# Substitutions in a nanobody aimed at a Panacea domain protein

The target is an antitoxin SocA-like Panacea domain-containing protein from Kocuria sp. SM24M-10. Its binding site is mostly helical, with aromatic side chains, small hydrophobic residues and a few charges.

Target sequence: MATAHDVAAYILAGNGPMTAMKLQKLCYYSQAFSLAWFNEPVFNNRIEAWTNGPVVRDLWLSHKGQFNVSEISEGKPEALSNRERGIIDAVLEAMGGLTGKQLSDRTHSEGPWAKNYDGDDAFPNGEITHEELAHYYRQVANA

Starting nanobody: DVQLQASGGGSVQAGGSLRLSCVASQNLLDFPYVGWYRQVPGSQRERVALILSGFTFYAGSVEGRFTISRDNAKNSIYLQMNNLKPEDSAVYYCRAKGEGDYWGQGTQVTVSS

Folding the sequences together gives this model.
Amino acid sequence: MATAHDVAAYILAGNGPMTAMKLQKLCYYSQAFSLAWFNEPVFNNRIEAWTNGPVVRDLWLSHKGQFNVSEISEGKPEALSNRERGIIDAVLEAMGGLTGKQLSDRTHSEGPWAKNYDGDDAFPNGEITHEELAHYYRQVANA
Amino acid sequence: DVQLQASGGGSVQAGGSLRLSCVASQNLLDFPYVGWYRQVPGSQRERVALILSGFTFYAGSVEGRFTISRDNAKNSIYLQMNNLKPEDSAVYYCRAKGEGDYWGQGTQVTVSS
């Protein structure tokens, strides 16, 4: 099983440095669409609903305090399968030109974040589960 | 191996409409990503429209005029092009991406003023 760090490292290797917010949302959508289309997660890292959208908490611990991220040294892009790379590449093709703010705003209008966001002071922050991601984004894909 | 067959191109006057079709040789449900690209000789192929897992994205120059759709039952991808302009003249290529990445052979669109 790949990790969110592997996905993040792959994205940075292909697209160069970006804001932490953008990197997080691209990892989020990679997971969401893998679950929606193939019913398989790319990673098992916990996703939480934060103020600025979904956040992969383990990944955030690797880049917290950084506005721009150039590398995630824990990540190993070679751990990704061809299918996983294919989904990530598709996300980058479709969404890689959007800003972190544009991606964050998009997630605010979508069920997985909206259902699980309990406010800035929540502890633990609400979890966005594999089941919720698969269900919501599969409905969108099948519309 | 997957084959994509694009059709529906032709010549039309500015302001006109065309509908492009692309038929896949195997189950289009294997491809979360489908799209249309275009290329003018001497330039790089540019993205026109795509669908990723039900989400649509358009180039700014075509937004509001073009509509991408897919019909999984017919293994087909469509591009409805309205209010065509001379600058829309190009070879249009369909694309389907999943584990593999496949392109159609192209169909010429020529818009005259």

Nothing here has been made or tested in a lab, so all structures and binding effects are predictions. Numbering runs sequentially along each chain and follows no antibody scheme. Each mutant is built from and compared with the baseline, the best design so far.

## Y33W

The binder's Tyr33, in CDR1, rests against the target's Ala90 and Glu93. With tryptophan there, the design ranks lower.

Trp33 keeps only Ala90, and neighboring CDR1 residues lose contacts too. The larger ring may push the loop out of place.

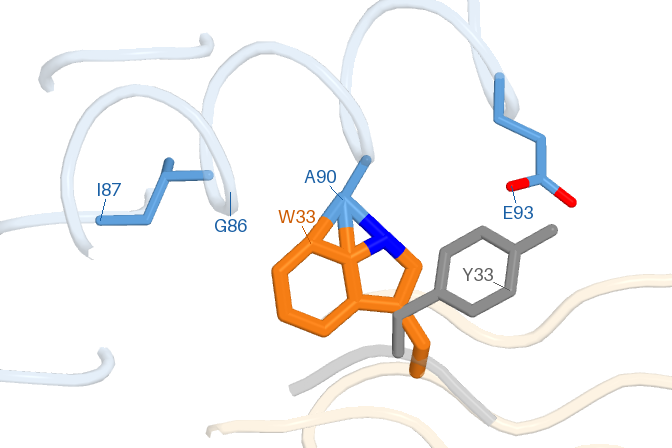
Y33W near target Ala90 and Glu93, with the old side chain gray, the new one orange and target residues blue. Each close-up shows one of several predicted models, with close polar atoms joined by dashes; the description keeps to bonds found in a majority of the models.

## L29Y

Leu29 of CDR1 hydrogen-bonds through its backbone to the target's Trp37. Tyrosine leaves computed binding about level.

That bond disappears, and Tyr29 merely grazes target Trp37 and Asn142. Gains and losses elsewhere may cancel out.

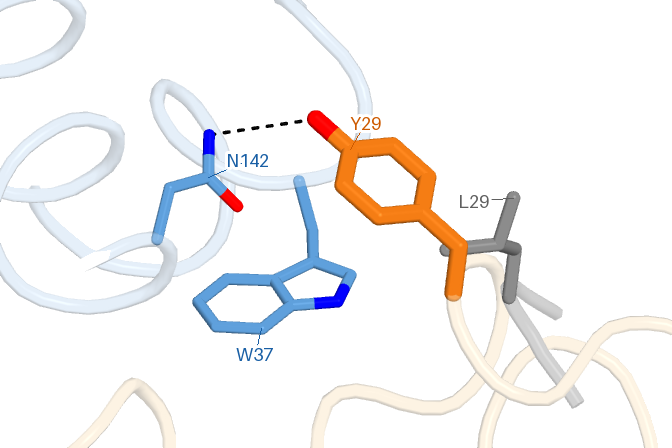
L29Y with target Trp37 and Asn142.

## F57L

In CDR2, Phe57 lies against the target's Ala94 and Met95. Computed binding goes down with leucine.

Leu57 reaches only Ala94. It is still hydrophobic, but probably too small to cover the patch.

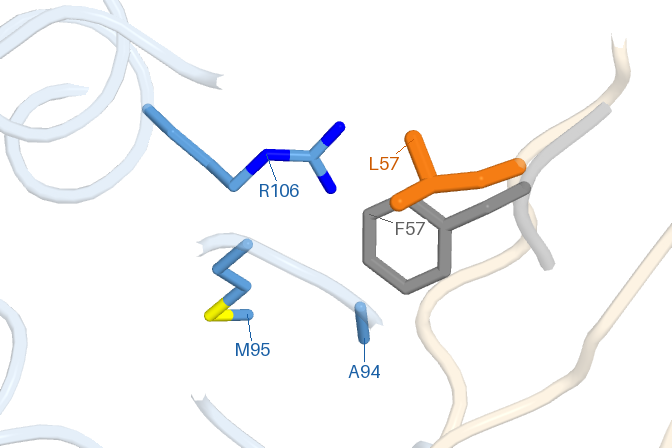
F57L with target Ala94, Met95 and Arg106.

## Y33K and G54A

Lysine replaces the binder's Tyr33 over target Ala90 and Glu93, while alanine replaces Gly54, a CDR2 residue that brushes target Val140 and Ala141. This mutant ranks far lower.

No reliable binding pose emerges, so there are no contacts to interpret. Losing the ring or restricting the flexible glycine backbone could each be responsible.

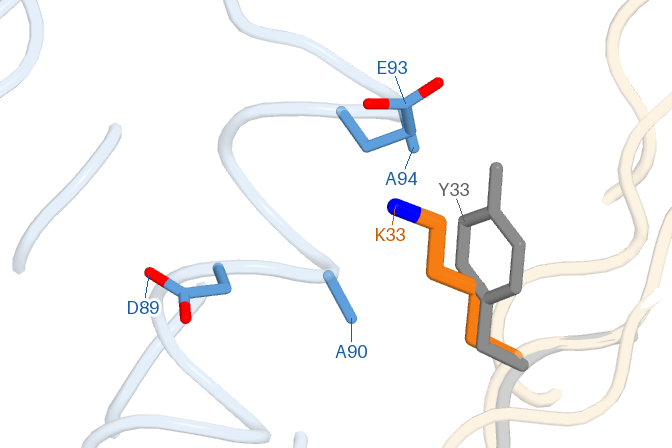
Y33K near target Ala90 and Glu93, with the mutant laid onto the baseline's pose.

## P32T and G98S

Pro32 of CDR1 touches the target's Trp37, Phe38 and Ile87, while Gly98 of CDR3 skims target Gly86. Computed binding goes up with threonine and serine in their places, and this becomes the baseline.

Thr32 touches only Trp37, and Ser98 has no lasting contact. However, the binder's Ser53 gains hydrogen bonds to target Trp37 and the Ala141 backbone. CDR2 may be settling more snugly, though neither substitution can be credited alone.

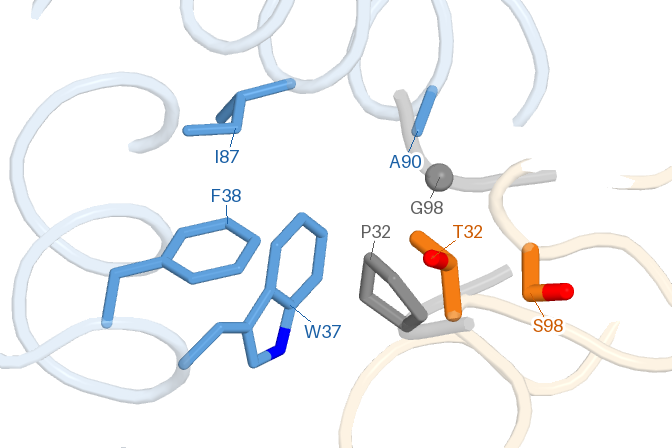
P32T and G98S with target Trp37, Phe38, Ile87 and Ala90.

## T32G and F55Q

The binder's Thr32 sits on target Trp37, and Phe55 of CDR2 spans target Phe33, Glu110, Tyr137 and Val140. Changing them to glycine and glutamine gives a mutant that ranks lower.

Gly32 hardly reaches Trp37, and Gln55 trades the ring's packing for a hydrogen bond to target Arg106. That polar contact probably cannot repay the surface lost across both positions.

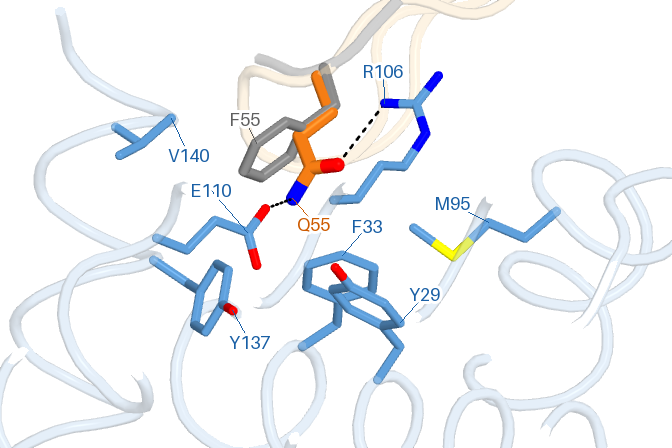
F55Q with target Phe33, Arg106, Glu110, Tyr137 and Val140.

## Y33F with Thr32

Phenylalanine removes just the hydroxyl from the binder's Tyr33, which meets target Ala90 and Glu93. Computed binding goes down sharply.

The ring keeps Ala90 but loses Glu93, and framework Arg70 drops a hydrogen bond to the target's Ala143 backbone. The pose may shift, but these small changes do not fully explain so large a fall.

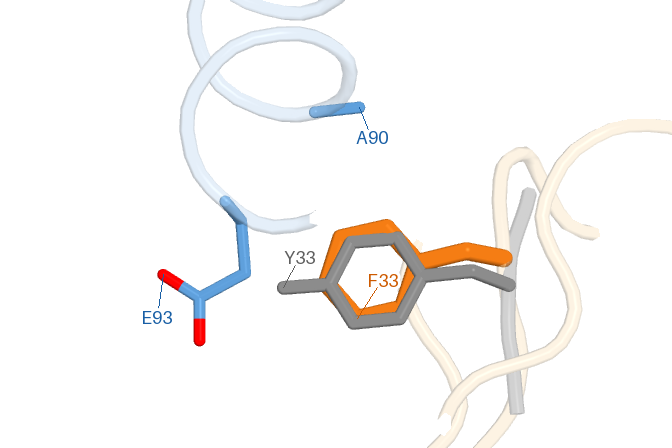
Y33F in the Thr32 design, with target Ala90 and Glu93.

## T32Y

The binder's Thr32, whose only partner is target Trp37, becomes tyrosine. The result ranks far higher and takes over as the baseline.

Tyr32 contacts the target's Trp37, Phe38, Gly86 and Ala90. Glycine and alanine leave room on a helix surface, and the ring probably fills it while meeting the two aromatics alongside.

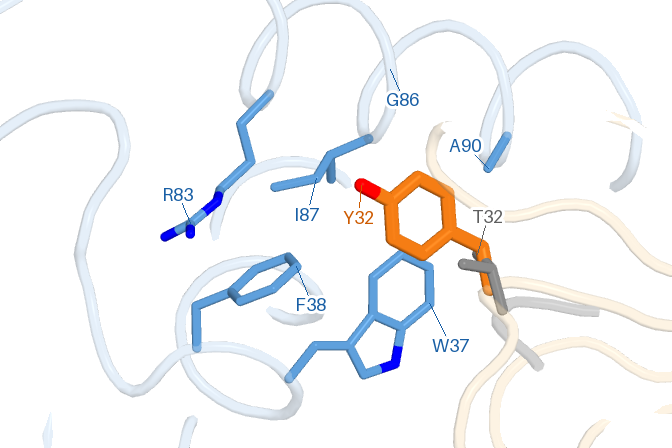
T32Y with target Trp37, Phe38, Gly86 and Ala90.

## Y32L

Leucine now replaces the binder's Tyr32 among target Trp37, Phe38, Gly86 and Ala90. Computed binding goes down.

Leu32 touches Trp37, Ile87 and Ala90 but misses Phe38 and Gly86. The binder's Leu52 and Ser53 also lose hold of Trp37. Ring shape seems to matter beyond hydrophobicity.

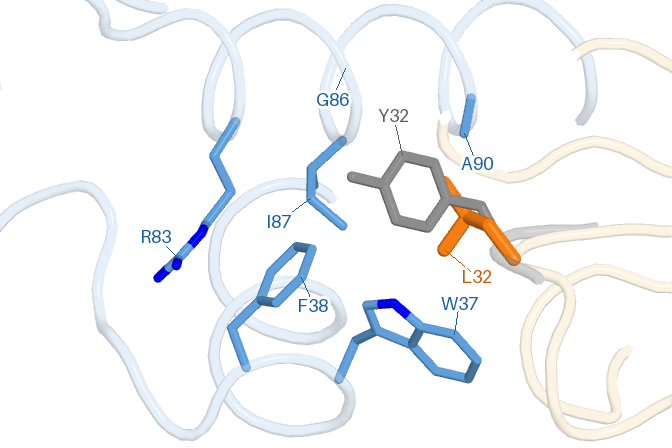
Y32L with target Trp37, Phe38, Gly86, Ile87 and Ala90.

## L52W

Leu52 of CDR2 nestles among the target's Phe33, Trp37, Ala90 and Ala94. The tryptophan mutant ranks far lower.

Trp52 keeps those partners and adds target Val91 and Met95, so lost contacts at this position are not the explanation. The bulky ring may crowd a space that leucine already fills.

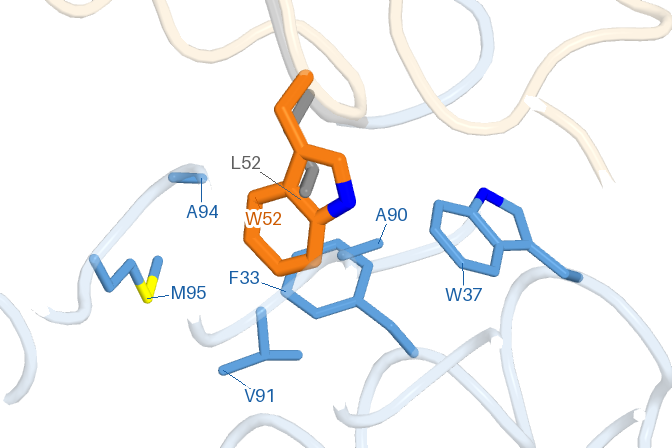
L52W with target Phe33, Trp37, Ala90, Val91, Ala94 and Met95.

## S53M

The binder's Ser53 touches target Phe33 and Trp37 and hydrogen-bonds to Trp37 and the Ala141 backbone. Methionine makes little difference to computed binding.

Both bonds go, but Met53 extends its packing to target Tyr137 and Ala141. The added nonpolar contact plausibly compensates.

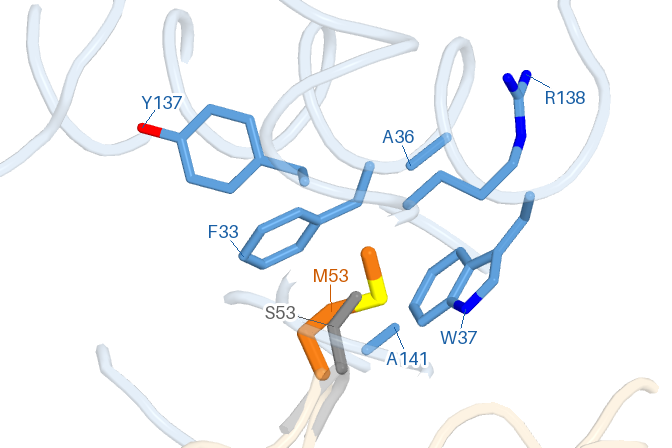
S53M with target Phe33, Trp37, Tyr137 and Ala141.

## Y32R and L50A

Arginine replaces the binder's Tyr32, which touches target Trp37, Phe38, Gly86 and Ala90. Alanine replaces Leu50, a CDR2 residue lying on target Glu93 and Ala94. Together they send computed binding far down.

Arg32 retains only Trp37, and Ala50 makes no consistent contact. Both give up packing, and their shares of the loss cannot be separated.

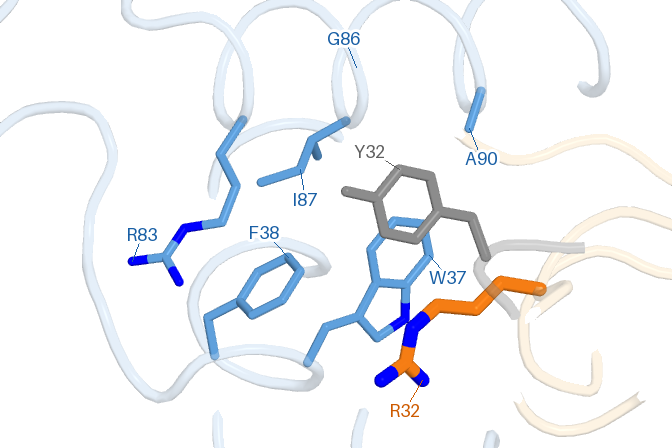
Y32R with target Trp37, Phe38, Gly86 and Ala90.

## E99S

Glu99 of CDR3 only brushes the target's Arg83. With serine, the design ranks about the same.

Ser99 has no stable partner. The opposite charges sit at the edge of the interface and probably contribute little.

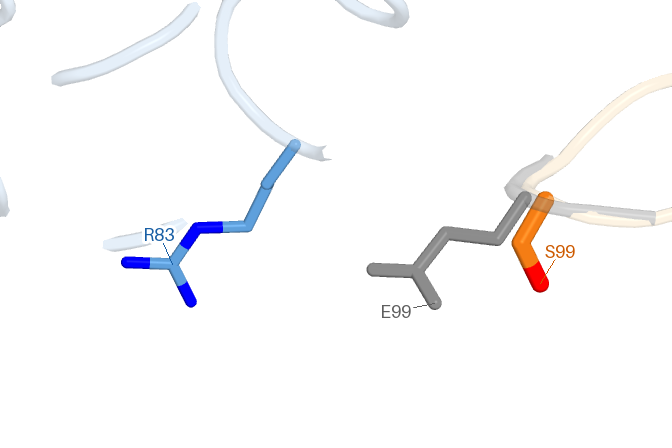
E99S with target Arg83.

## Y33F with Tyr32

The binder's Tyr33, still on target Ala90 and Glu93, again becomes phenylalanine, now beside Tyr32. Computed binding holds roughly steady.

This time the ring keeps both partners. Tyr32 may anchor CDR1 well enough to make the hydroxyl dispensable, so the earlier penalty appears to depend on context.

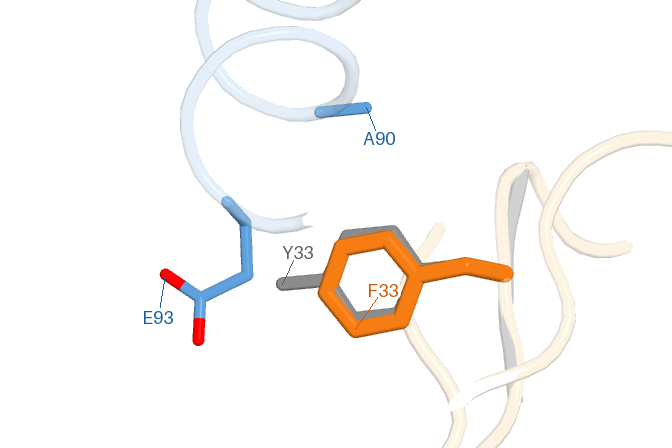
Y33F in the Tyr32 design, with target Ala90 and Glu93.

## S53M and F55M

Methionine replaces both the binder's Ser53, hydrogen-bonded to target Trp37 and Ala141, and Phe55, which spans target Phe33, Glu110, Tyr137 and Val140. The pair ranks about level with the baseline.

Met53 packs as it did alone, and Met55 settles against target Phe33 and Met95. With Met53 covering Tyr137, a flexible hydrophobic chain seems an adequate replacement for the ring.

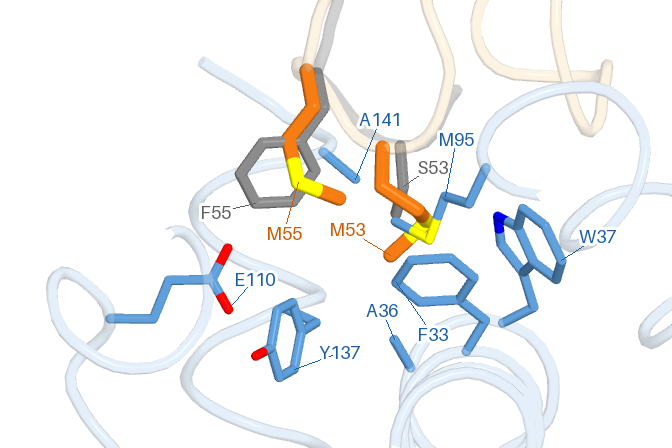
S53M and F55M with target Phe33, Trp37, Met95, Tyr137 and Ala141.

## F57I

The binder's Phe57 now reaches target Ala94, Met95, Leu98 and Arg106. Isoleucine brings computed binding down.

Like leucine before it, Ile57 holds only Ala94, again suggesting that this patch needs the ring's reach.

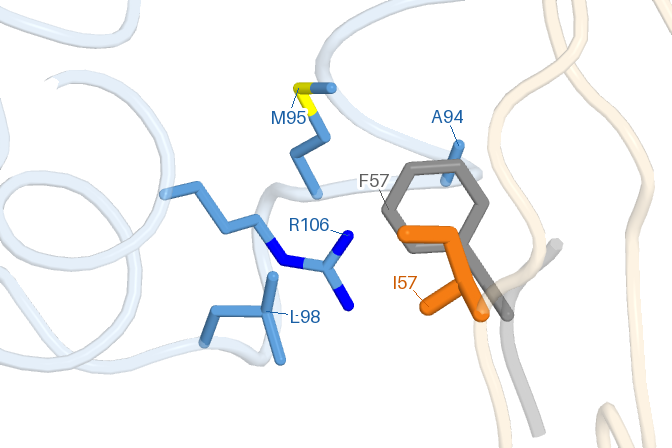
F57I with target Ala94, Met95, Leu98 and Arg106.

## What the target wants

The best design is the T32Y mutant, which differs from the start by P32Y and G98S. It ranks far higher than the starting nanobody, and its interface is predicted with confidence.

Final nanobody: DVQLQASGGGSVQAGGSLRLSCVASQNLLDFYYVGWYRQVPGSQRERVALILSGFTFYAGSVEGRFTISRDNAKNSIYLQMNNLKPEDSAVYYCRAKSEGDYWGQGTQVTVSS

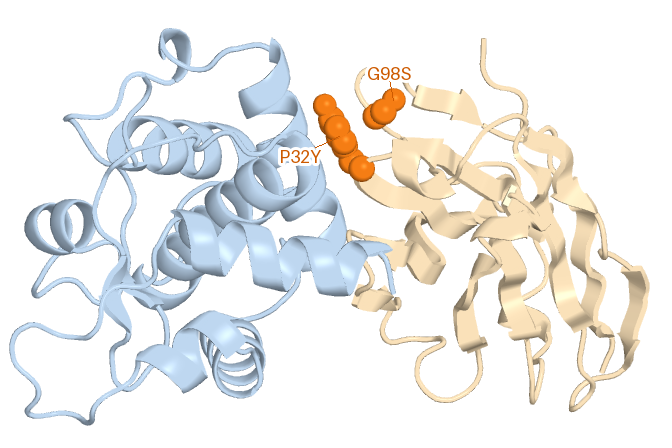
The final complex, with the target pale blue, the binder pale orange and side chains that differ from the start as orange spheres.

The predictions favor a hydrophobic core built from CDR1 and CDR2. On the binder, that means tyrosine at 32 against target Trp37 and Phe38, tyrosine at 33 over target Ala90 and Glu93, leucine at 52, and phenylalanine at 57 across target Ala94 and Met95. Phenylalanine also serves at 33 once Tyr32 is present.

Around this core, the binder's Tyr37 hydrogen-bonds to target Glu93, Arg95 forms a salt bridge with it, and Arg47 and Arg70 bond to the target backbone. None of these is varied, so their importance is inferred from the model.

Binder positions 29, 53 and 99 tolerate the substitutions tried, and 55 accepts methionine alongside Met53. The predictions argue against tryptophan at 33 or 52, and against giving up the rings at 32 or 57 for branched aliphatic side chains. Charged residues at 32 or 33, glutamine at 55 and alanine at 50 also look unfavorable, although each appears only alongside another substitution.